# Design review: a helical minibinder for a Chlamydiales YbjN domain protein

The target is a YbjN domain-containing protein from Chlamydiales, and the sequence used may be only one domain of it.

Target sequence: MNFIHLDNDSIFNVLKEQELNPLIEKDSGLVYILIETDDKGTPDTQSPLFFVIRNDNTLLQLISYLPFSLKPHLKEEIARLLHLLNKDLDLPGFGMDEEQGLIFYRSVIPCLESQIAATLLKVYISTIQLVCESFTHAIGLVSSGSLTVQSLQNEKMKHMNDENKSPPLTT

Starting binder, 67 residues: NLLAIRLFWLFIEAYHIALKAALTGDEEKVREAVERVVELAKEEFSDEDARELVERTVRRHLEIYSR

The predicted pose of the binder on its target:
Amino acid sequence: MNFIHLDNDSIFNVLKEQELNPLIEKDSGLVYILIETDDKGTPDTQSPLFFVIRNDNTLLQLISYLPFSLKPHLKEEIARLLHLLNKDLDLPGFGMDEEQGLIFYRSVIPCLESQIAATLLKVYISTIQLVCESFTHAIGLVSSGSLTVQSLQNEKMKHMNDENKSPPLTT
Amino acid sequence: NLLAIRLFWLFIEAYHIALKAALTGDEEKVREAVERVVELAKEEFSDEDARELVERTVRRHLEIYSR
Repeated sequence: MNFIHLDNDSIFNVLKEQELNPLIEKDSGLVYILIETDDKGTPDTQSPLFFVIRNDNTLLQLISYLPFSLKPHLKEEIARLLHLLNKDLDLPGFGMDEEQGLIFYRSVIPCLESQIAATLLKVYISTIQLVCESFTHAIGLVSSGSLTVQSLQNEKMKHMNDENKSPPLTT
Repeated sequence: NLLAIRLFWLFIEAYHIALKAALTGDEEKVREAVERVVELAKEEFSDEDARELVERTVRRHLEIYSR
């Protein structure tokens, strides 16, 4: 199992080797990549995914901001949506900053001995790319008032449901 | 917004299938998972353009786990 030392140069080099086209944000020095946040492939829907090294090189924070602002009257509806999404996400999760009006996807990975397995990092990056691309449009519709959480639940697709038989609450 | 609602629930299921396969470390299981989700998408959507979009999206996203 290959391990990556938790520093900016090591993270950047692994991202470059994986052809993820890493960049460095000039003012902060943070490493980031661009991910799509809309499955339609529109160029204006790319968002940065930042790699933030914290806590004396023992925490790796992955954070991407969605391209929406919270409307004050819809903040509780968005919070409900993000809660329902996070309940189903094994590598959560979405969050919101009500004060700044931001919606994000954020994961924090404990990195024992200031290192992370390359395969674990790849799973987190791939998962963030998938969930952001898969759910940004629906989050955008709820954040604009065009879709409600209730309408999502009312139309839950019946044929997608029975493979496990356990309700989520029994785990 | 019926299409968006149905895509939302399809992507919930696609996410679970893809992550389980990716955690095995077996690229063949990831490819099998992709094909299962593609078949679900084809059964779910009657509109050809929606099926094509979802198939393209599912293949792109789930195959990223195999790289």

The site is mostly helical. It combines nonpolar target residues such as L81, L85, L130, F135 and L152 with acidic ones such as D39, D88 and E133, and the binder meets it mainly through helices 1 and 3.

Nothing here rests on measurement; every structure and effect is predicted. Each mutant is built on and compared with the baseline, the best design up to that point.

## 1. I5→M

For the I5→M mutant, the interface is predicted to bind better. In helix 1, the binder's methionine lies against target L147, S151, L152 and E155, just as isoleucine does. Since the partners stay the same, the gain may come from a flexible, unbranched chain fitting them more closely. M5 enters the baseline.

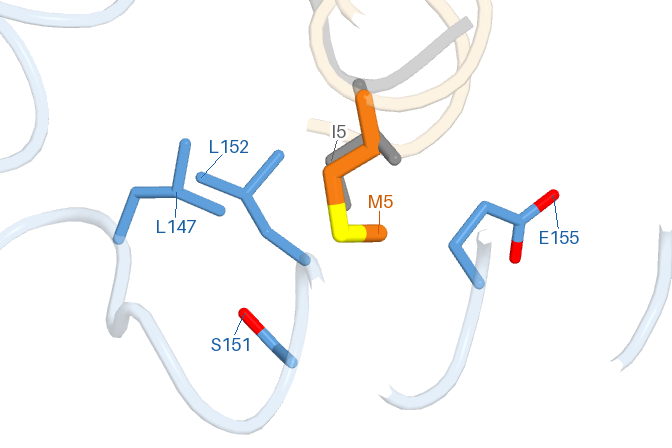
The I5→M site with target L147, S151, L152 and E155, showing the old side chain in gray, the new one in orange and target residues in blue. In every panel, a dashed line is a polar contact in that particular model; the text follows the consensus of the predictions, so the two can differ.

## 2. H61→F

On this prediction, H61→F would make binding weaker. The binder's H61, in helix 3, rests on target E133 and S134, whereas phenylalanine touches L130 instead. Binder R60 gains packing on E133, but binder Y65 loses its packing on T127. Giving up a polar partner for the E133 area may cost more here than the leucine contact returns. H61 stays.

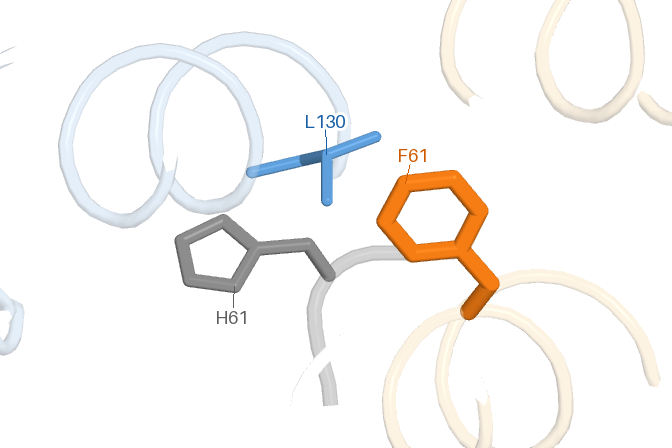
H61→F beside target L130, with the old binder superimposed on the new pose.

## 3. W9→T

If the binder acquires W9→T, the complex is expected to be far less stable. The helix 1 tryptophan lies against target L84, L152 and K156 and hydrogen-bonds to the L152 backbone. With threonine, no reliable binding arrangement emerges. So short a side chain probably cannot replace either the broad ring surface or the reach of its NH group. W9 is retained.

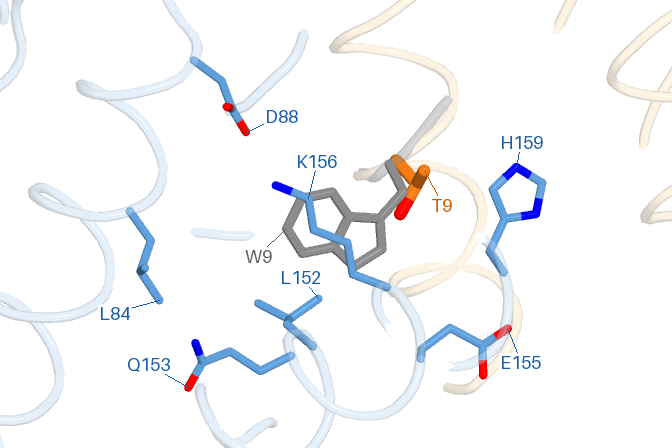
W9→T among target residues including L84, L152 and K156.

## 4. M5→L

Introduced into the binder, M5→L lowers the predicted affinity. Methionine's contacts with target L147, S151, L152 and E155 give way to an uncertain placement, so leucine's own contacts cannot be judged. Both branched residues tried here trail methionine, suggesting that shape matters as well as hydrophobicity. The baseline keeps M5.

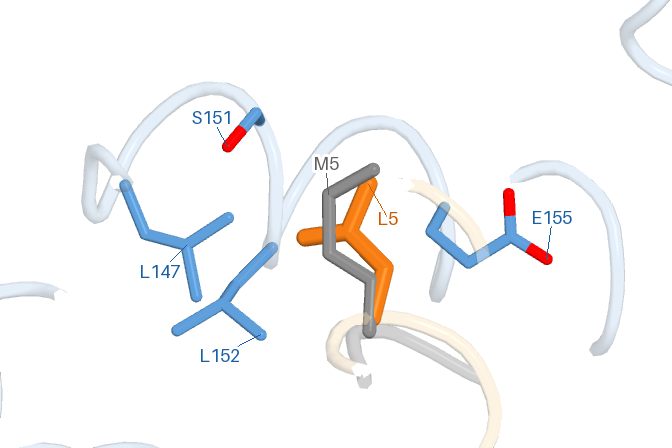
M5→L with target L147, S151, L152 and E155.

## 5. L53→E

For the L53→E mutant, we'd expect stronger binding than the baseline's. Neither side chain at this helix 3 position makes a lasting contact with the target, so the interface does not explain the gain. Glutamate may suit the binder's own surface better, but that is conjecture. E53 is carried forward with M5.

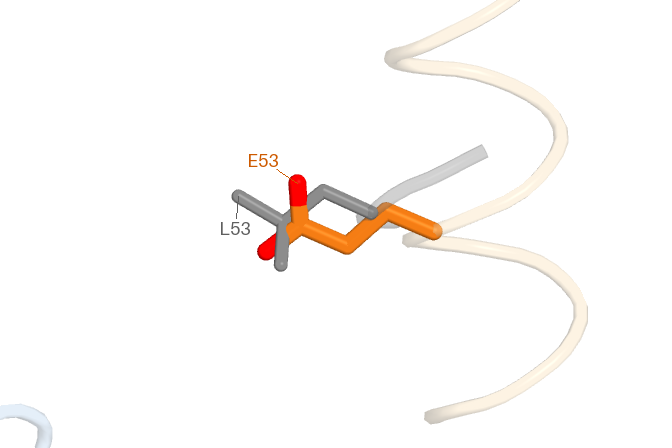
L53→E, with no target residue near enough to be drawn.

## 6. H61→F

Predicted affinity after H61→F, now alongside E53, is reduced. Histidine touches target L130 and E133 in this baseline, and phenylalanine keeps only L130. The backbone of binder I64 gains a hydrogen bond to target S126, while binder E53 comes near the similarly charged target D39. Again, the ring seems not to make up for leaving E133 in this setting. The edit is dropped.

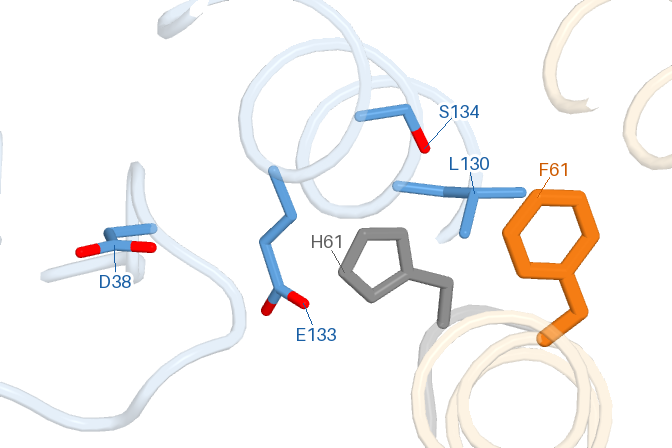
H61→F with target D38, L130, E133 and S134.

## 7. F8→V

The modelled F8→V interface binds far worse. From helix 1, the binder's phenylalanine reaches into a nonpolar cluster of target L81, L85, F135, A138 and L152. Valine reaches only F135 and L152, probably leaving the rest of that pocket unfilled. F8 remains.

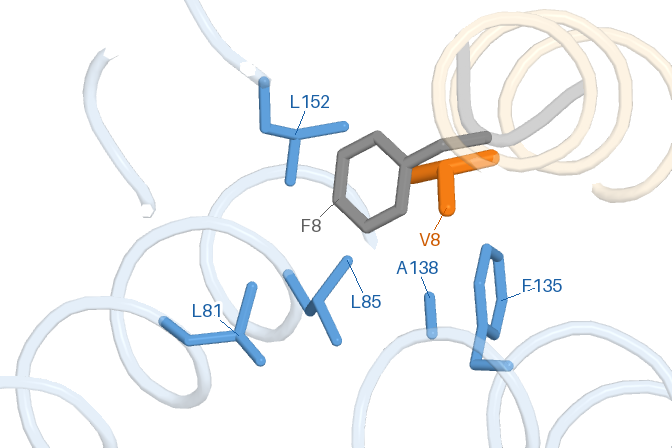
F8→V with target L81, L85, F135, A138 and L152.

## 8. R60→Y

On this prediction, R60→Y would leave binding about the same. The helix 3 arginine forms a salt bridge with target E133, whereas tyrosine only grazes E36, K40 and E133. Binder H61 also loses contact with target L130. The salt bridge appears dispensable here, perhaps because water competes for both charges. With nothing gained, R60 stays.

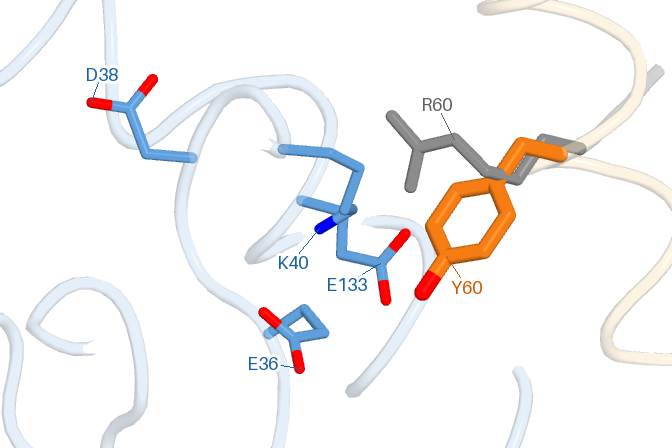
R60→Y near target E36, D38, K40 and E133.

## 9. E63→D

With E63→D in the binder, the complex is expected to be about as stable as before. The edit shortens a helix 3 side chain while keeping its negative charge, and neither version engages the target consistently. The baseline keeps E63.

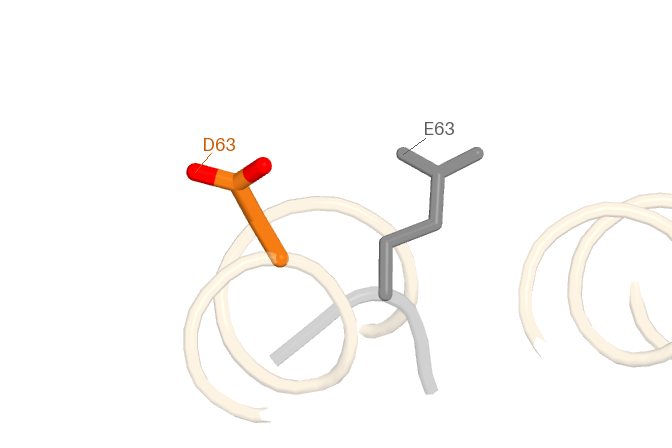
E63→D, which has no target residue close enough to show.

## 10. F11→L + S46→I

Introduced together, F11→L + S46→I compromise the predicted affinity. In helix 1, leucine keeps phenylalanine's contacts with target S134 and F135. Binder position 46, in a loop, has no regular target contact before or after. Binder R56 gains a salt bridge to target D39, while binder H61 loses its packing on E133. A smaller surface against F135 or a less favorable loop could be responsible, but neither edit is tested alone. Both are discarded.

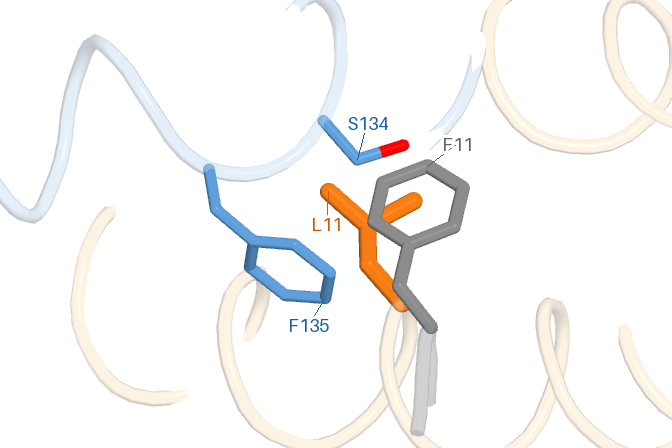
The F11→L edit beside target S134 and F135.

## 11. H61→R

For the H61→R mutant, we'd expect binding to be stronger than the baseline's. Histidine touches target L130 and E133. Arginine keeps the E133 contact, hydrogen-bonds to that residue's backbone and forms a salt bridge with target D39. Its length and positive charge plausibly suit this acidic patch.

Elsewhere, binder W9 adds contacts with target Q153 and M160, and binder F11 with L130, while binder R6 leaves E155. R61 joins M5 and E53 in the baseline.

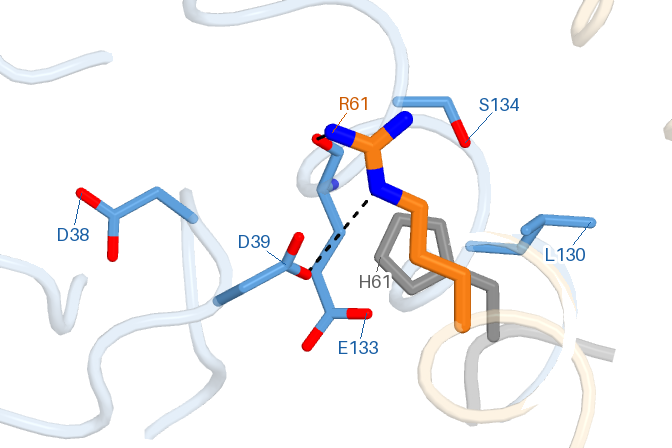
H61→R with target D38, D39, L130, E133 and S134.

## 12. Y65→E

Predicted affinity after Y65→E is sharply reduced. The helix 3 tyrosine lies across target S126, T127 and L130 and hydrogen-bonds to T127. Glutamate hydrogen-bonds to both S126 and T127 and still touches S126 and L130, but no longer packs against T127. Distant contacts shift too, with binder W9 losing target Q153 and M157.

The added hydrogen bonding probably cannot repay the loss of the ring and the cost of placing a charge beside a leucine. Y65 is kept.

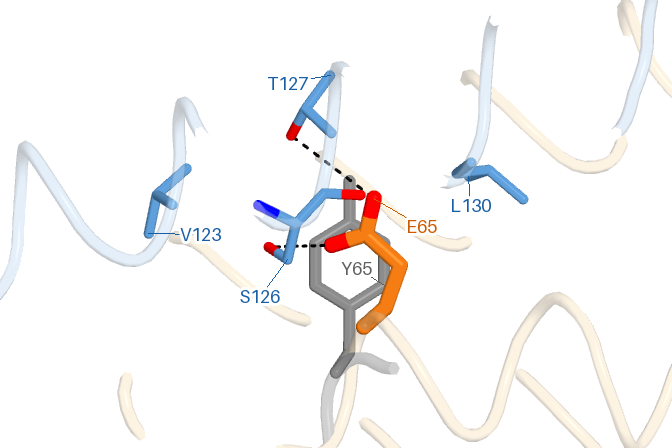
Y65→E with target V123, S126, T127 and L130.

## 13. A18→L

For the A18→L mutant, the modelled interface binds far worse. The helix 1 alanine has no stable target contact, while leucine reaches target L130. Binder E44 gains a hydrogen bond to target H159, but binder W9 loses Q153, M157 and M160.

The new nonpolar contact alone would not suggest such a loss. The larger side chain may sit poorly with its neighbors in this baseline and shift the binder. The edit is not adopted.

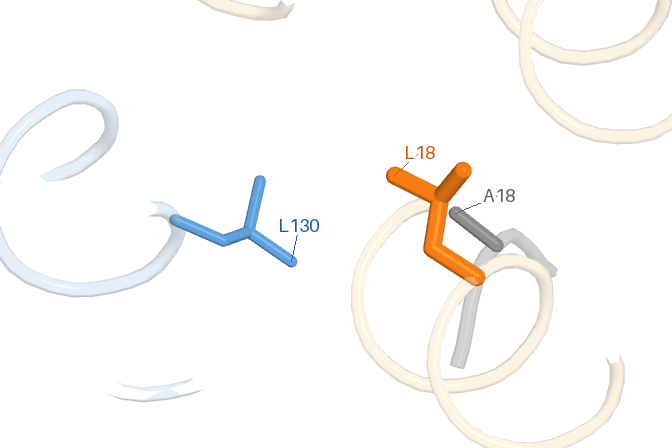
A18→L next to target L130.

## 14. A18→L + R61→F

On this prediction, A18→L + R61→F would make binding stronger. Binder L18 again reaches target L130. At binder position 61, arginine's links to target D39 and E133 are replaced by phenylalanine packing on S126, T127 and L130. Among other shifts, binder F11 leaves L130, binder R6 regains E155, and binder E53 touches D39 despite their matching charges.

Leucine at 18 fares much worse beside R61, and phenylalanine at 61 trails histidine in both mutants that retain A18. The pair therefore seems to cooperate, perhaps by forming one nonpolar surface around L130. R61→F is not tested alone on this baseline, so the credit goes to the combination. Both edits are carried forward.

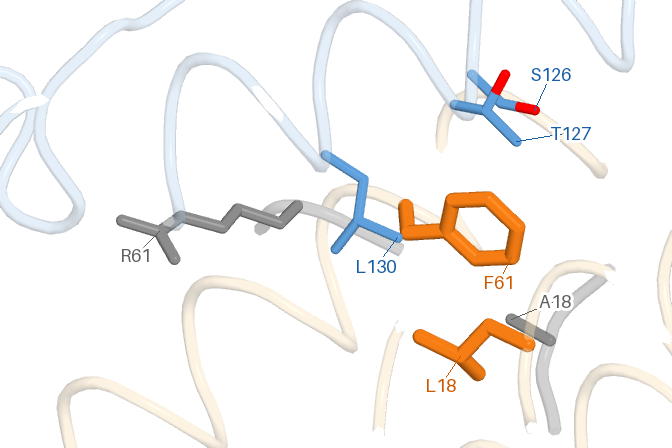
A18→L + R61→F with target S126, T127 and L130, the old binder overlaid on the new pose.

## 15. L2→Y

Assuming the binder acquires L2→Y, the predicted complex is about equally stable. At the start of helix 1, both side chains rest on target E155, so the ring finds no new partner. Binder R56 gains a hydrogen bond to the backbone of target D39, without evident benefit. L2 stays.

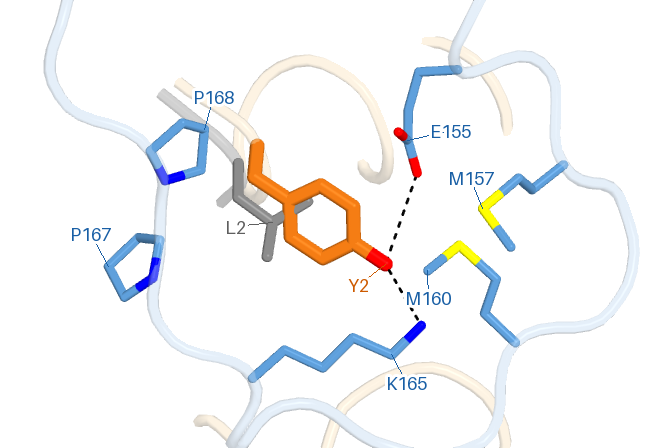
L2→Y near target residues including E155, M157 and M160.

## 16. H16→K

Introduced into the binder, H16→K roughly conserves the predicted affinity. The helix 1 histidine hydrogen-bonds to the backbone of target D88, while lysine lies against D88 and forms a salt bridge with it. One polar interaction appears to substitute for the other. H16 is retained.

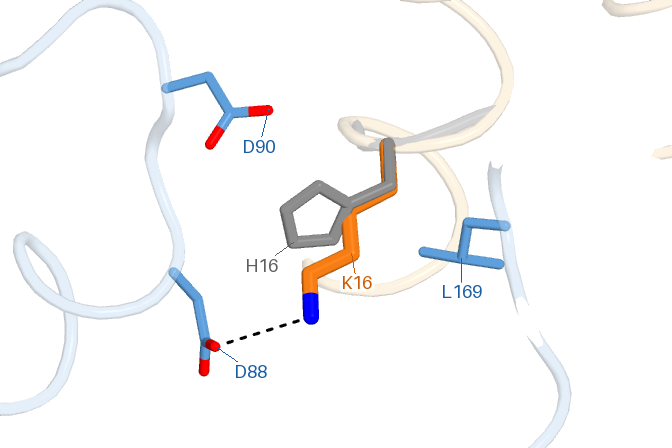
H16→K with target D88, D90 and L169.

## The resulting design

The best design is mutant 14, which differs from the start by I5→M + A18→L + L53→E + H61→F. It is predicted to bind far better than the starting binder, and its interface is modelled with confidence.

Final binder: NLLAMRLFWLFIEAYHILLKAALTGDEEKVREAVERVVELAKEEFSDEDAREEVERTVRRFLEIYSR

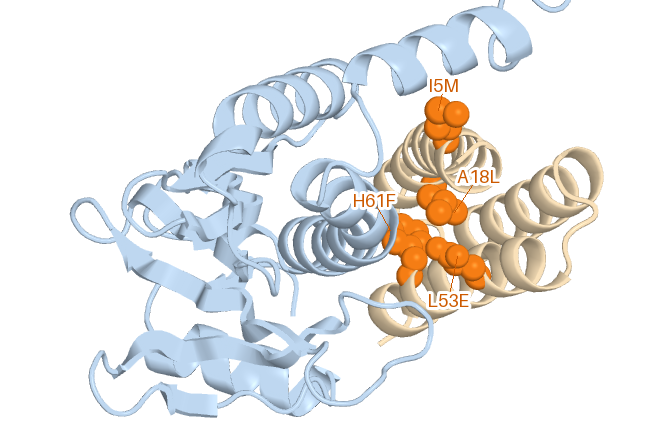
The whole final complex, with the target in pale blue, the binder in pale orange and side chains that differ from the start as orange spheres.

## What this target wants

The predictions favor large nonpolar side chains along binder helix 1. F8 fills the pocket around target L81, L85 and F135, and W9 covers L84, L152 and K156 while bonding to the L152 backbone. Shrinking either is very costly. At position 5, flexible methionine is preferred to isoleucine or leucine. Binder F11, I12 and Y15 extend this face toward target F135 and L89, though none is tested alone.

Binder position 61 has two favored options. With A18, arginine can reach the target's acidic D39 and E133. Better still is phenylalanine paired with L18, both meeting target L130. Avoid introducing either member of that pair alone. Nearby, tyrosine is strongly preferred to glutamate at binder position 65, although that comparison predates the pair.

Binder positions 2, 16, 60 and 63 tolerate the replacements tried, and glutamate is favored over leucine at 53 for reasons the contacts leave open. An extra hydrogen bond or salt bridge does not reliably improve predicted binding, so the computed results favor preserving the aromatic anchors and judging edits around target L130 in combination.